Side-chain replacements in a minibinder against AaceriADR201Wp

The target was AaceriADR201Wp from Eremothecium, possibly a single domain of the protein, with the sequence: MASTPNMQDHRGEPAAETGRAAAESGRLATITVRVVKSFPYRNVKSFVLHGYDLERKTAKDLLADAVAHVQQSSAFRAFRTVDYDALKIYTHAHGTKTVNLVINLDHDEWLLDVGDGTRSLAEWGVRDETELSMFNLAAYREYAAHPEDRWL

The starting binder had 77 residues: QLEFDDGYQSALYQLAKAEKGKPDLADDDIDDIIYEAYKNPAMYKEYLKFLKKFKKKRPKLYKKFMRVEKKYLKENQ

Folding the sequences together gives this model.
């Protein structure tokens, strides 16, 4: 018949908890975090977060998760000397044109409040395939006062 | 979308800036350039071109690259 066998074989999670987790999976997104070590030298690397729940995760959560990735991934070992304290949306999936290859300077409202533990990333406008920059805010403000891509 | 490696572009830009003058690259910046070079054959070719230039024009920087690369290879087997 149509019964699902084997719930009893899977220990550790009650059926109600499994059902709630499954209901949340439809909101999961793929997002890119661009880690900016240095603006004038275009010292940027990115990584991807898969299965990210934009309805439950906040800017505070994303900052913590991204910092943890930088601390743990060997690709980012040179990036651990910066105090990352800011997040800003860089672009969405449809390729918002930006004149700066390091950070988006055209949307002041895309700077997230990383101390906010209540507003979800979806409420900030983060969507599937959104790219965000993670950086030091003071360094960003210094760069934004005299923005320049010196490559060329 | 085809991801050109932001690290490759960042490393290439760092090499170009170092060639034109000064910043002194810190050891961790050099370590990152070496990581990117070993990850991507096109970057490795560019890395070798810059090393040849540094050997002639910036010998102290060249020695720094050689020291950091030796450490990198020891740590990454």
């Amino acid at each position: 018949m149509a019964s699902t066998p084997n719930m009893q074989d899977h220990r550790g999670e009650p059926a109600a908890e499994t059902g709630r987790a499954a209901a949340e999976s439809g909101r999961l997104a793929t997002i890119t975090v661009r880690v900016v070590k240095s603006f004038p030298y275009r010292n940027v690397k990115s990584f991807v977060l898969h299965g990210y729940d934009l309805e439950r995760k906040t800017a505070k959560d994303l900052l913590a998760d991204a910092v943890a990735h930088v601390q743990q991934s060997s690709a980012f070992r040179a990036f651990r000397t910066v105090d990352y304290d800011a997040l800003k949306i860089y672009t969405h999936a449809h390729g918002t044109k930006t004149v700066n290859l390091v950070i988006n300077l055209d949307h002041d409202e895309w700077l997230l409040d990383v101390g906010d533990g209540t507003r979800s990333l979806a409420e900030w406008g983060v969507r599937d395939e959104t790219e965000l920059s993670m950086f030091n805010l003071a360094a960003y403000r210094e760069y934004a006062a005299h923005p320049e891509d010196r490559w060329l | 979308q085809l991801e050109f490696d932001d690290g490759y572009q960042s490393a290439l830009y760092q090499l170009a800036k170092a060639e034109k003058g000064k910043p002194d690259l810190a050891d961790d910046d050099i370590d990152d350039i070496i990581y990117e070079a070993y990850k991507n054959p096109a970057m490795y070719k560019e890395y070798l071109k810059f090393l040849k230039k540094f050997k002639k024009k910036r010998p102290k920087l060249y020695k720094k690259f050689m020291r950091v690369e030796k450490k990198y290879l020891k740590e990454n087997q």

The site on the target comprised strand residues K37 and N43 to S46, a loop carrying Y41 and R42, a patch formed by A75, R77 and A78, and the C-terminal region around W151. Binder helix 1 lay along the strand and loop, while helix 2 presented acidic side chains to target K37, K45 and R77. All structures and binding outcomes here came from computed models of the interface, not from measurement. Each step made one or more replacements in the template, meaning the best design up to that point.

Step 1 made Y13Q in binder helix 1 and gave a large predicted loss. Y13 had rested against target Y41, R42 and W151 and hydrogen-bonded to the backbone of R150. The variant could not be placed on the target with confidence. Glutamine can form hydrogen bonds but has no broad, flat face to lay against aromatic rings or an arginine, and losing that face was a likely cause. The starting design remained the template.

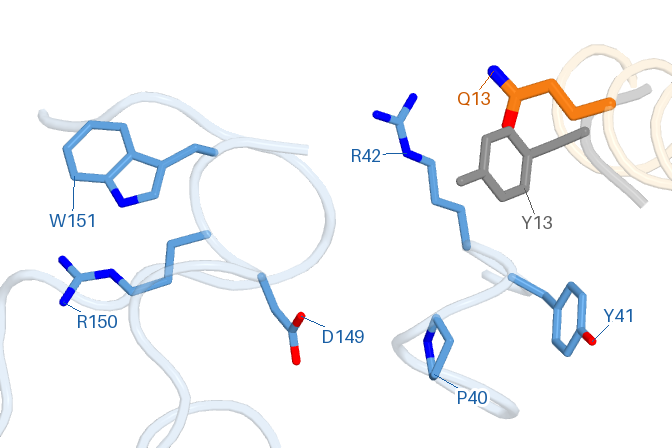
Binder Y13Q near target Y41, R42, R150 and W151, with the old side chain in gray, the new one in orange and target residues in blue. Each close-up shows one of several predicted models, with close polar atoms joined by dashes; the discussion ignores those that don't recur across predictions.

Step 2 combined D28S, D31E and D32N in helix 2 with N76L in a loop, and the variant ranked lower. Binder D28, D31 and D32 had formed salt bridges with target K37, R77 and K45, respectively, and D28 and D32 had also touched A78. Binder N76 had only grazed R77. No reliable pose emerged. Removing two negative charges opposite a basic surface may have been responsible, although no single replacement could be blamed, and none was kept.

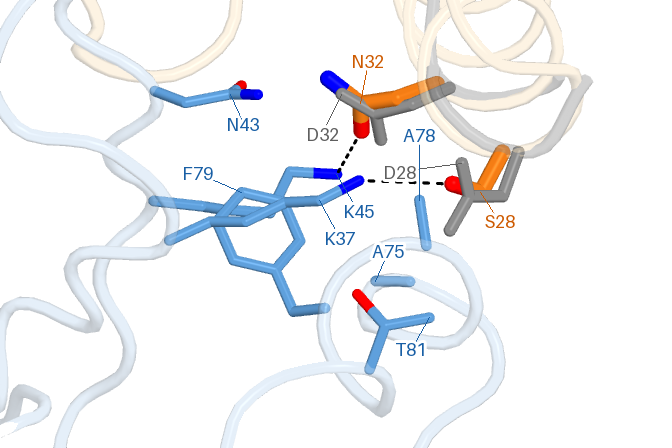
Binder D32N and D28S with target K37, K45 and A78.

In step 3, E36M in helix 2 was predicted to strengthen binding. The salt bridge from E36 to target K45 gave way to methionine packing against the same lysine, whose long hydrocarbon stem can accept a nonpolar partner. Elsewhere, binder Q14 came to rest on target N43, while the contacts of binder K17 with Y41 and of D28 with A78 lapsed. These mixed changes did not clearly explain the gain, but they suggested that a charge at position 36 was dispensable. M36 entered the template.

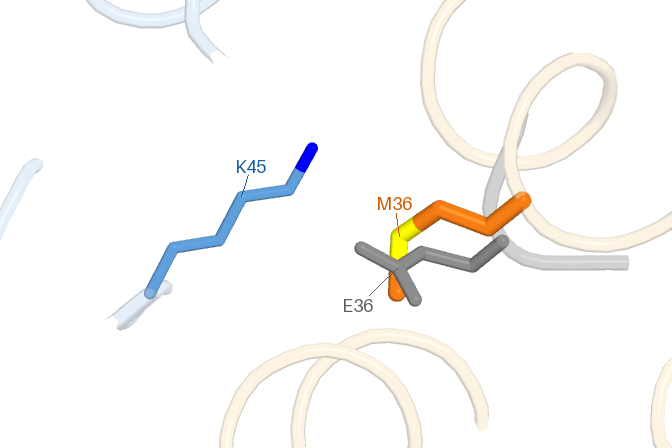
Binder E36M beside target K45.

Step 4 introduced K17M in helix 1 and K22R and P23K in the following loop, along with the reversion M36E. Together they produced a predicted gain. Binder residue 17 exchanged a hydrogen bond to the backbone of target W151 for packing on Y41. R22 also settled against Y41, where K22 had held no lasting contact, whereas K23 gave up the Y41 contact made by proline. The restored E36 both lay against target K45 and formed a salt bridge with it. Binder S10 traded a hydrogen bond to the R42 backbone for one to N43, and Q14 gained one to the Y41 backbone. Methionine and arginine both pack well on aromatic rings, so better enclosure of Y41 was a plausible explanation, though the individual effects were not separated. All four replacements were carried forward.

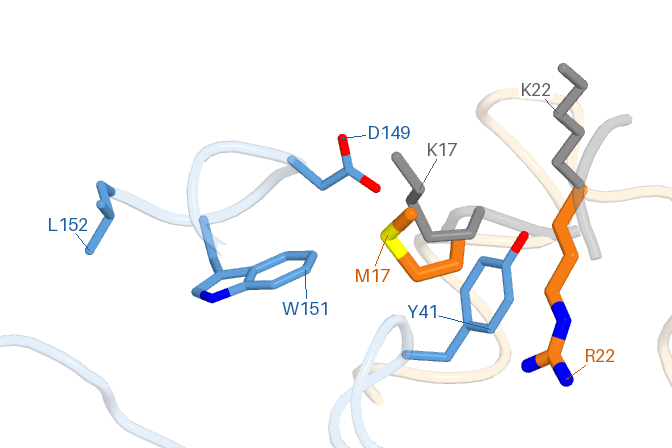
Binder K17M and K22R with target Y41, W151 and L152.

Step 5, comprising S10L and Y13W in helix 1 and D29Y and D32Q in helix 2, was predicted to destabilize the complex greatly. In the template, S10 had hydrogen-bonded to target N43 and the V44 backbone, and Y13 had leaned on Y41 and R42. D29 had engaged K37 and N43, and D32 had paired with K45 while touching A78. The variant had no dependable pose. It had lost a hydroxyl and two charges and gained bulk at every altered position, any of which could have disturbed the fit. The template was unchanged.

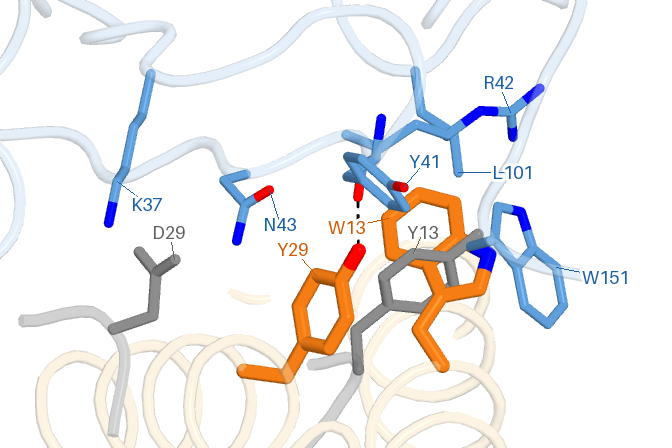
Binder Y13W and D29Y with target K37, Y41, R42, N43 and W151.

With Q14H in helix 1, step 6 ranked far lower than the template. Histidine still touched target N43 but did not reproduce the glutamine's hydrogen bond to the Y41 backbone, and binder D6 also stopped packing on target S46. The shorter, more rigid imidazole probably could not put a polar group where the flexible amide had reached. Q14 was retained.

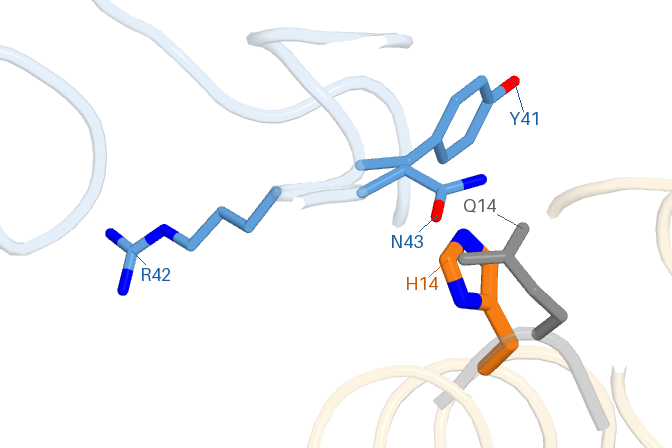
Binder Q14H beside target Y41, R42 and N43.

Step 7 brought together E3M near the N terminus, Y13E, D32N and E36D, and was predicted to weaken binding. The binder shifted on the target. M3 packed on target H50 and made a backbone-to-backbone hydrogen bond with it, where E3 had had no regular partner. E13, however, lost the tyrosine's contacts with Y41 and R42. N32 still touched A78 but held K45 by a hydrogen bond instead of a salt bridge, and the shorter D36 kept its K45 salt bridge without the packing. Binder D6 lost its packing on K45 and its bond to the S46 backbone, and Q14 left N43. The new contact at the edge apparently did not make up for a looser center, and the set was discarded.

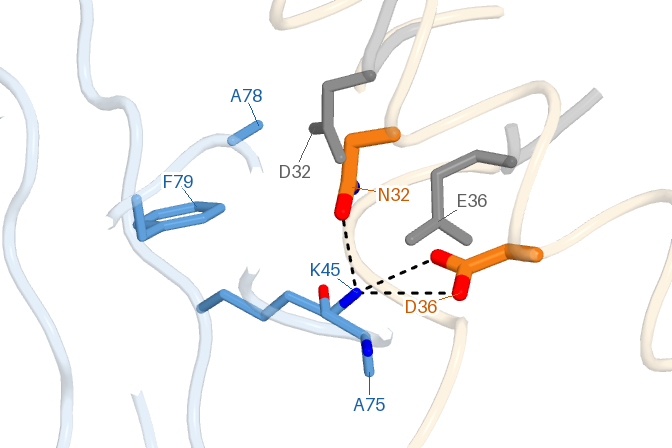
Binder D32N and E36D with target K45, A75 and A78.

The replacement in step 8, D6S in helix 1, was predicted to stabilize the complex. Like the aspartate, serine sat against target K45 and S46 and hydrogen-bonded to both the side chain and the backbone of S46. The contacts therefore did not account for the improvement. One possibility was that a small neutral hydroxyl supplied the same bonds at a lower cost of shedding water than a carboxylate. S6 joined the template.

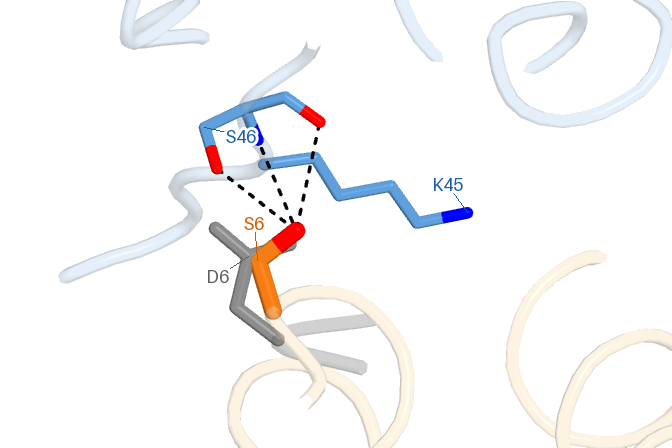
Binder D6S against target K45 and S46.

A large predicted loss followed R22N in step 9. In this template, the loop arginine had lain against target Y41 and W151, whereas asparagine made no lasting contact with the target. The nearby binder D24 also lost its hydrogen bond to Y41. Asparagine was probably too short to reach the rings, and it lacked the flat, positively charged guanidinium group that favors aromatic surfaces. R22 stayed.

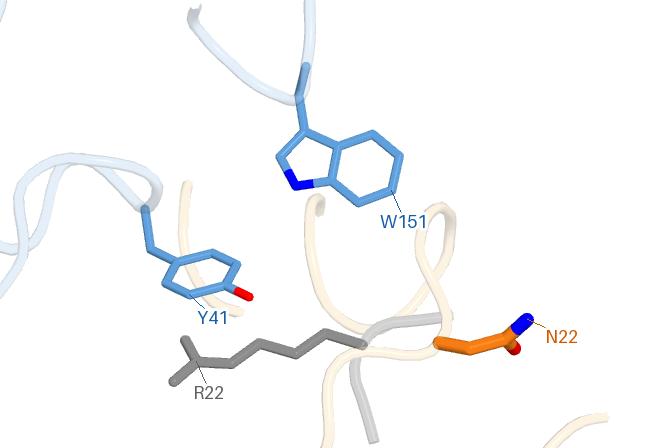
Binder R22N near target Y41 and W151.

Step 10 made S6A, D24I, D31E and Y35N, and this design ranked far lower, with no trustworthy pose. Alanine removed the hydroxyl with which S6 could bond to target S46, and isoleucine removed the carboxylate that D24 had offered to Y41. Glutamate lengthened the side chain paired with R77, while asparagine replaced the helix 2 ring that had covered A75. The loss could not be assigned among these changes, and none was adopted.

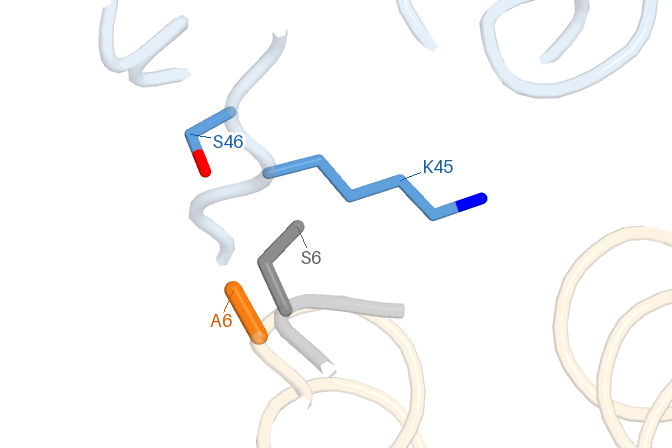
Binder S6A with target K45 and S46, the variant laid onto the earlier design's pose.

For step 11, the replacements M17L, D24Q, D31E and D32T were predicted to weaken binding severely. Binder M17 had packed on target Y41 and W151, D24 had bonded to Y41, and D31 and D32 had paired with R77 and K45. The bound arrangement of the variant was uncertain. Threonine removed a charge and, being branched next to the backbone, suits helices poorly, while leucine is less adaptable in shape than methionine. Either could have contributed, as could the other two changes, and the template stood.

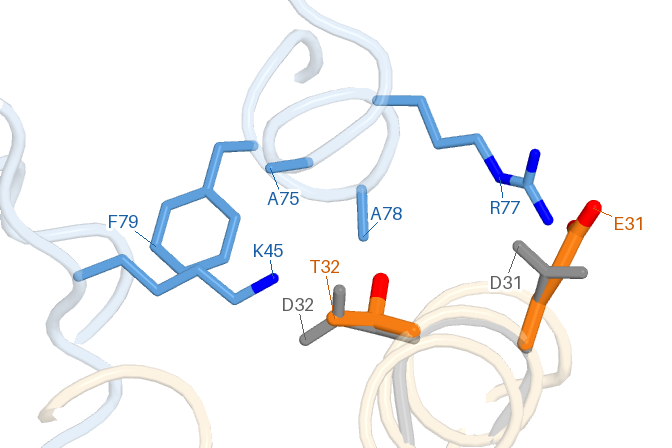
Binder D32T and D31E with target K45, R77 and A78, the variant laid onto the earlier design's pose.

Step 12 tested S10V alone, and the result was a large predicted loss. S10 had hydrogen-bonded to target N43 from helix 1, and with valine the model found no convincing pose. Valine cannot make that bond and adds branched bulk close to the target strand. Together with the earlier leucine variant, this suggested that the position needed a small polar side chain. Serine was kept.

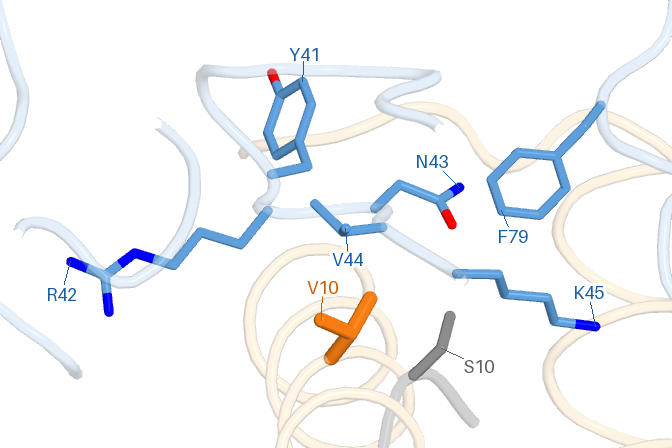
Binder S10V near target R42, N43, V44 and K45.

In step 13, Q14F was predicted to destabilize the complex substantially. The glutamine had bonded to the backbone of target Y41 and rested on N43, and the phenylalanine variant could not be positioned reliably. As with histidine, a rigid ring had replaced a flexible amide, which supported the inference that the backbone hydrogen bond and a slender shape mattered here. The replacement was dropped.

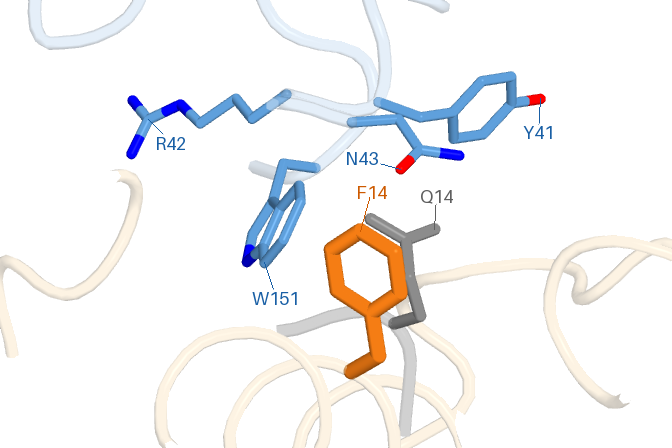
Binder Q14F near target Y41, R42 and N43.

E3T, in step 14, left predicted binding essentially unchanged. Neither glutamate nor threonine kept a steady contact with the target from this N-terminal loop position, which was consistent with the neutral result. The template kept E3.

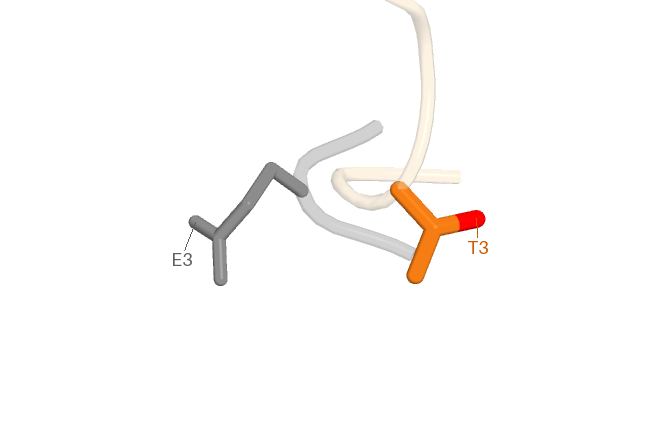
Binder E3T, with the old binder laid onto the new pose and no target residue close enough to be drawn.

Step 15 made M17F in helix 1, and the design ranked higher. Methionine had touched target Y41 and W151, whereas phenylalanine packed on Y41 alone, and binder D24 lost its hydrogen bond to Y41. These losses did not explain the gain, although a rigid aromatic ring may have fitted the tyrosine better than a flexible chain. The result also suggested that the D24 bond was not essential. F17 was taken into the template.

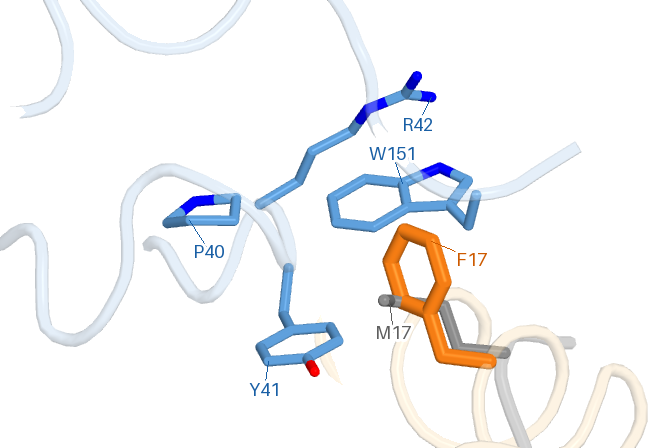
Binder M17F with target Y41, R42 and W151.

Step 16 placed D29G in helix 2 and gave a large predicted loss. D29 had formed a salt bridge with target K37, and no credible pose was obtained for the glycine variant. Glycine removes the charge and also favors helix unwinding, so either effect could have been responsible. D29 was retained.

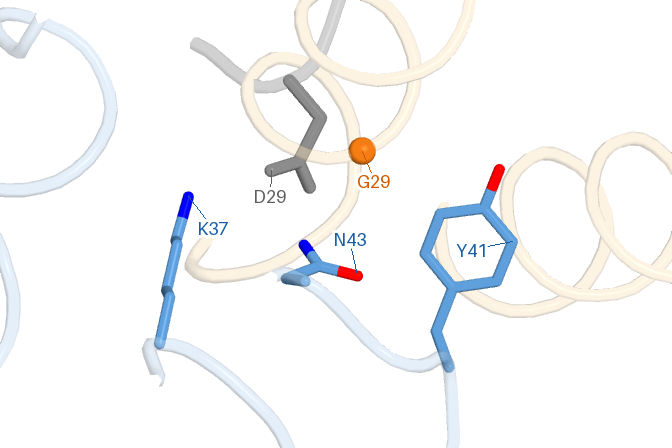
Binder D29G near target K37, Y41 and N43.

The best design overall was the one from step 15, which ranked far higher than the start and had a confidently predicted interface. It differed from the start by D6S, K17F, K22R and P23K, and its sequence was: QLEFDSGYQSALYQLAFAEKGRKDLADDDIDDIIYEAYKNPAMYKEYLKFLKKFKKKRPKLYKKFMRVEKKYLKENQ

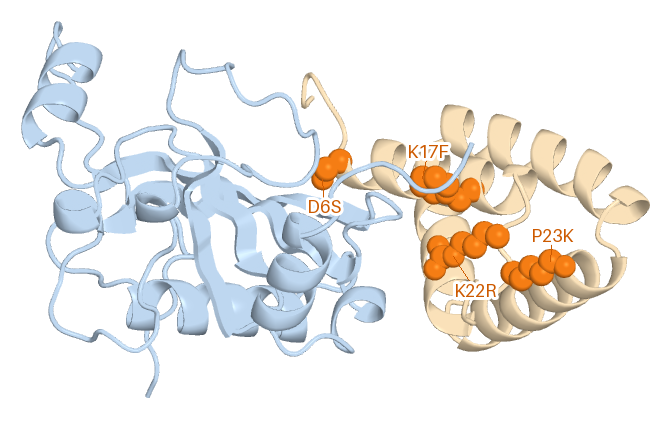
The whole final complex, with the target in pale blue, the binder in pale orange and the side chains that differ from the start as orange spheres.

The predictions favored a binder that surrounded the target's Y41 and R42 loop with broad, flat side chains: tyrosine at binder position 13, phenylalanine at 17 and arginine at 22, with K20 touching target L152 nearby. Shorter polar replacements at 13 or 22 ranked lower. Along the target strand, the models preferred compact or slender hydrogen-bonding residues, namely S6 for target S46, S10 for N43 and Q14 for the Y41 backbone. Nonpolar side chains at 10 and rings at 14 were the changes to avoid there.

On helix 2, the predictions favored acids facing the basic surface: D28 and D29 toward target K37, D31 toward R77 and D32 toward K45, with Y35 over A75. Only position 29 was tested alone among these, so support for the others was indirect. Position 36 accepted either glutamate or methionine, both long enough to lie against target K45. Position 3 contributed little, and a contact gained there did not offset losses at the center of the site.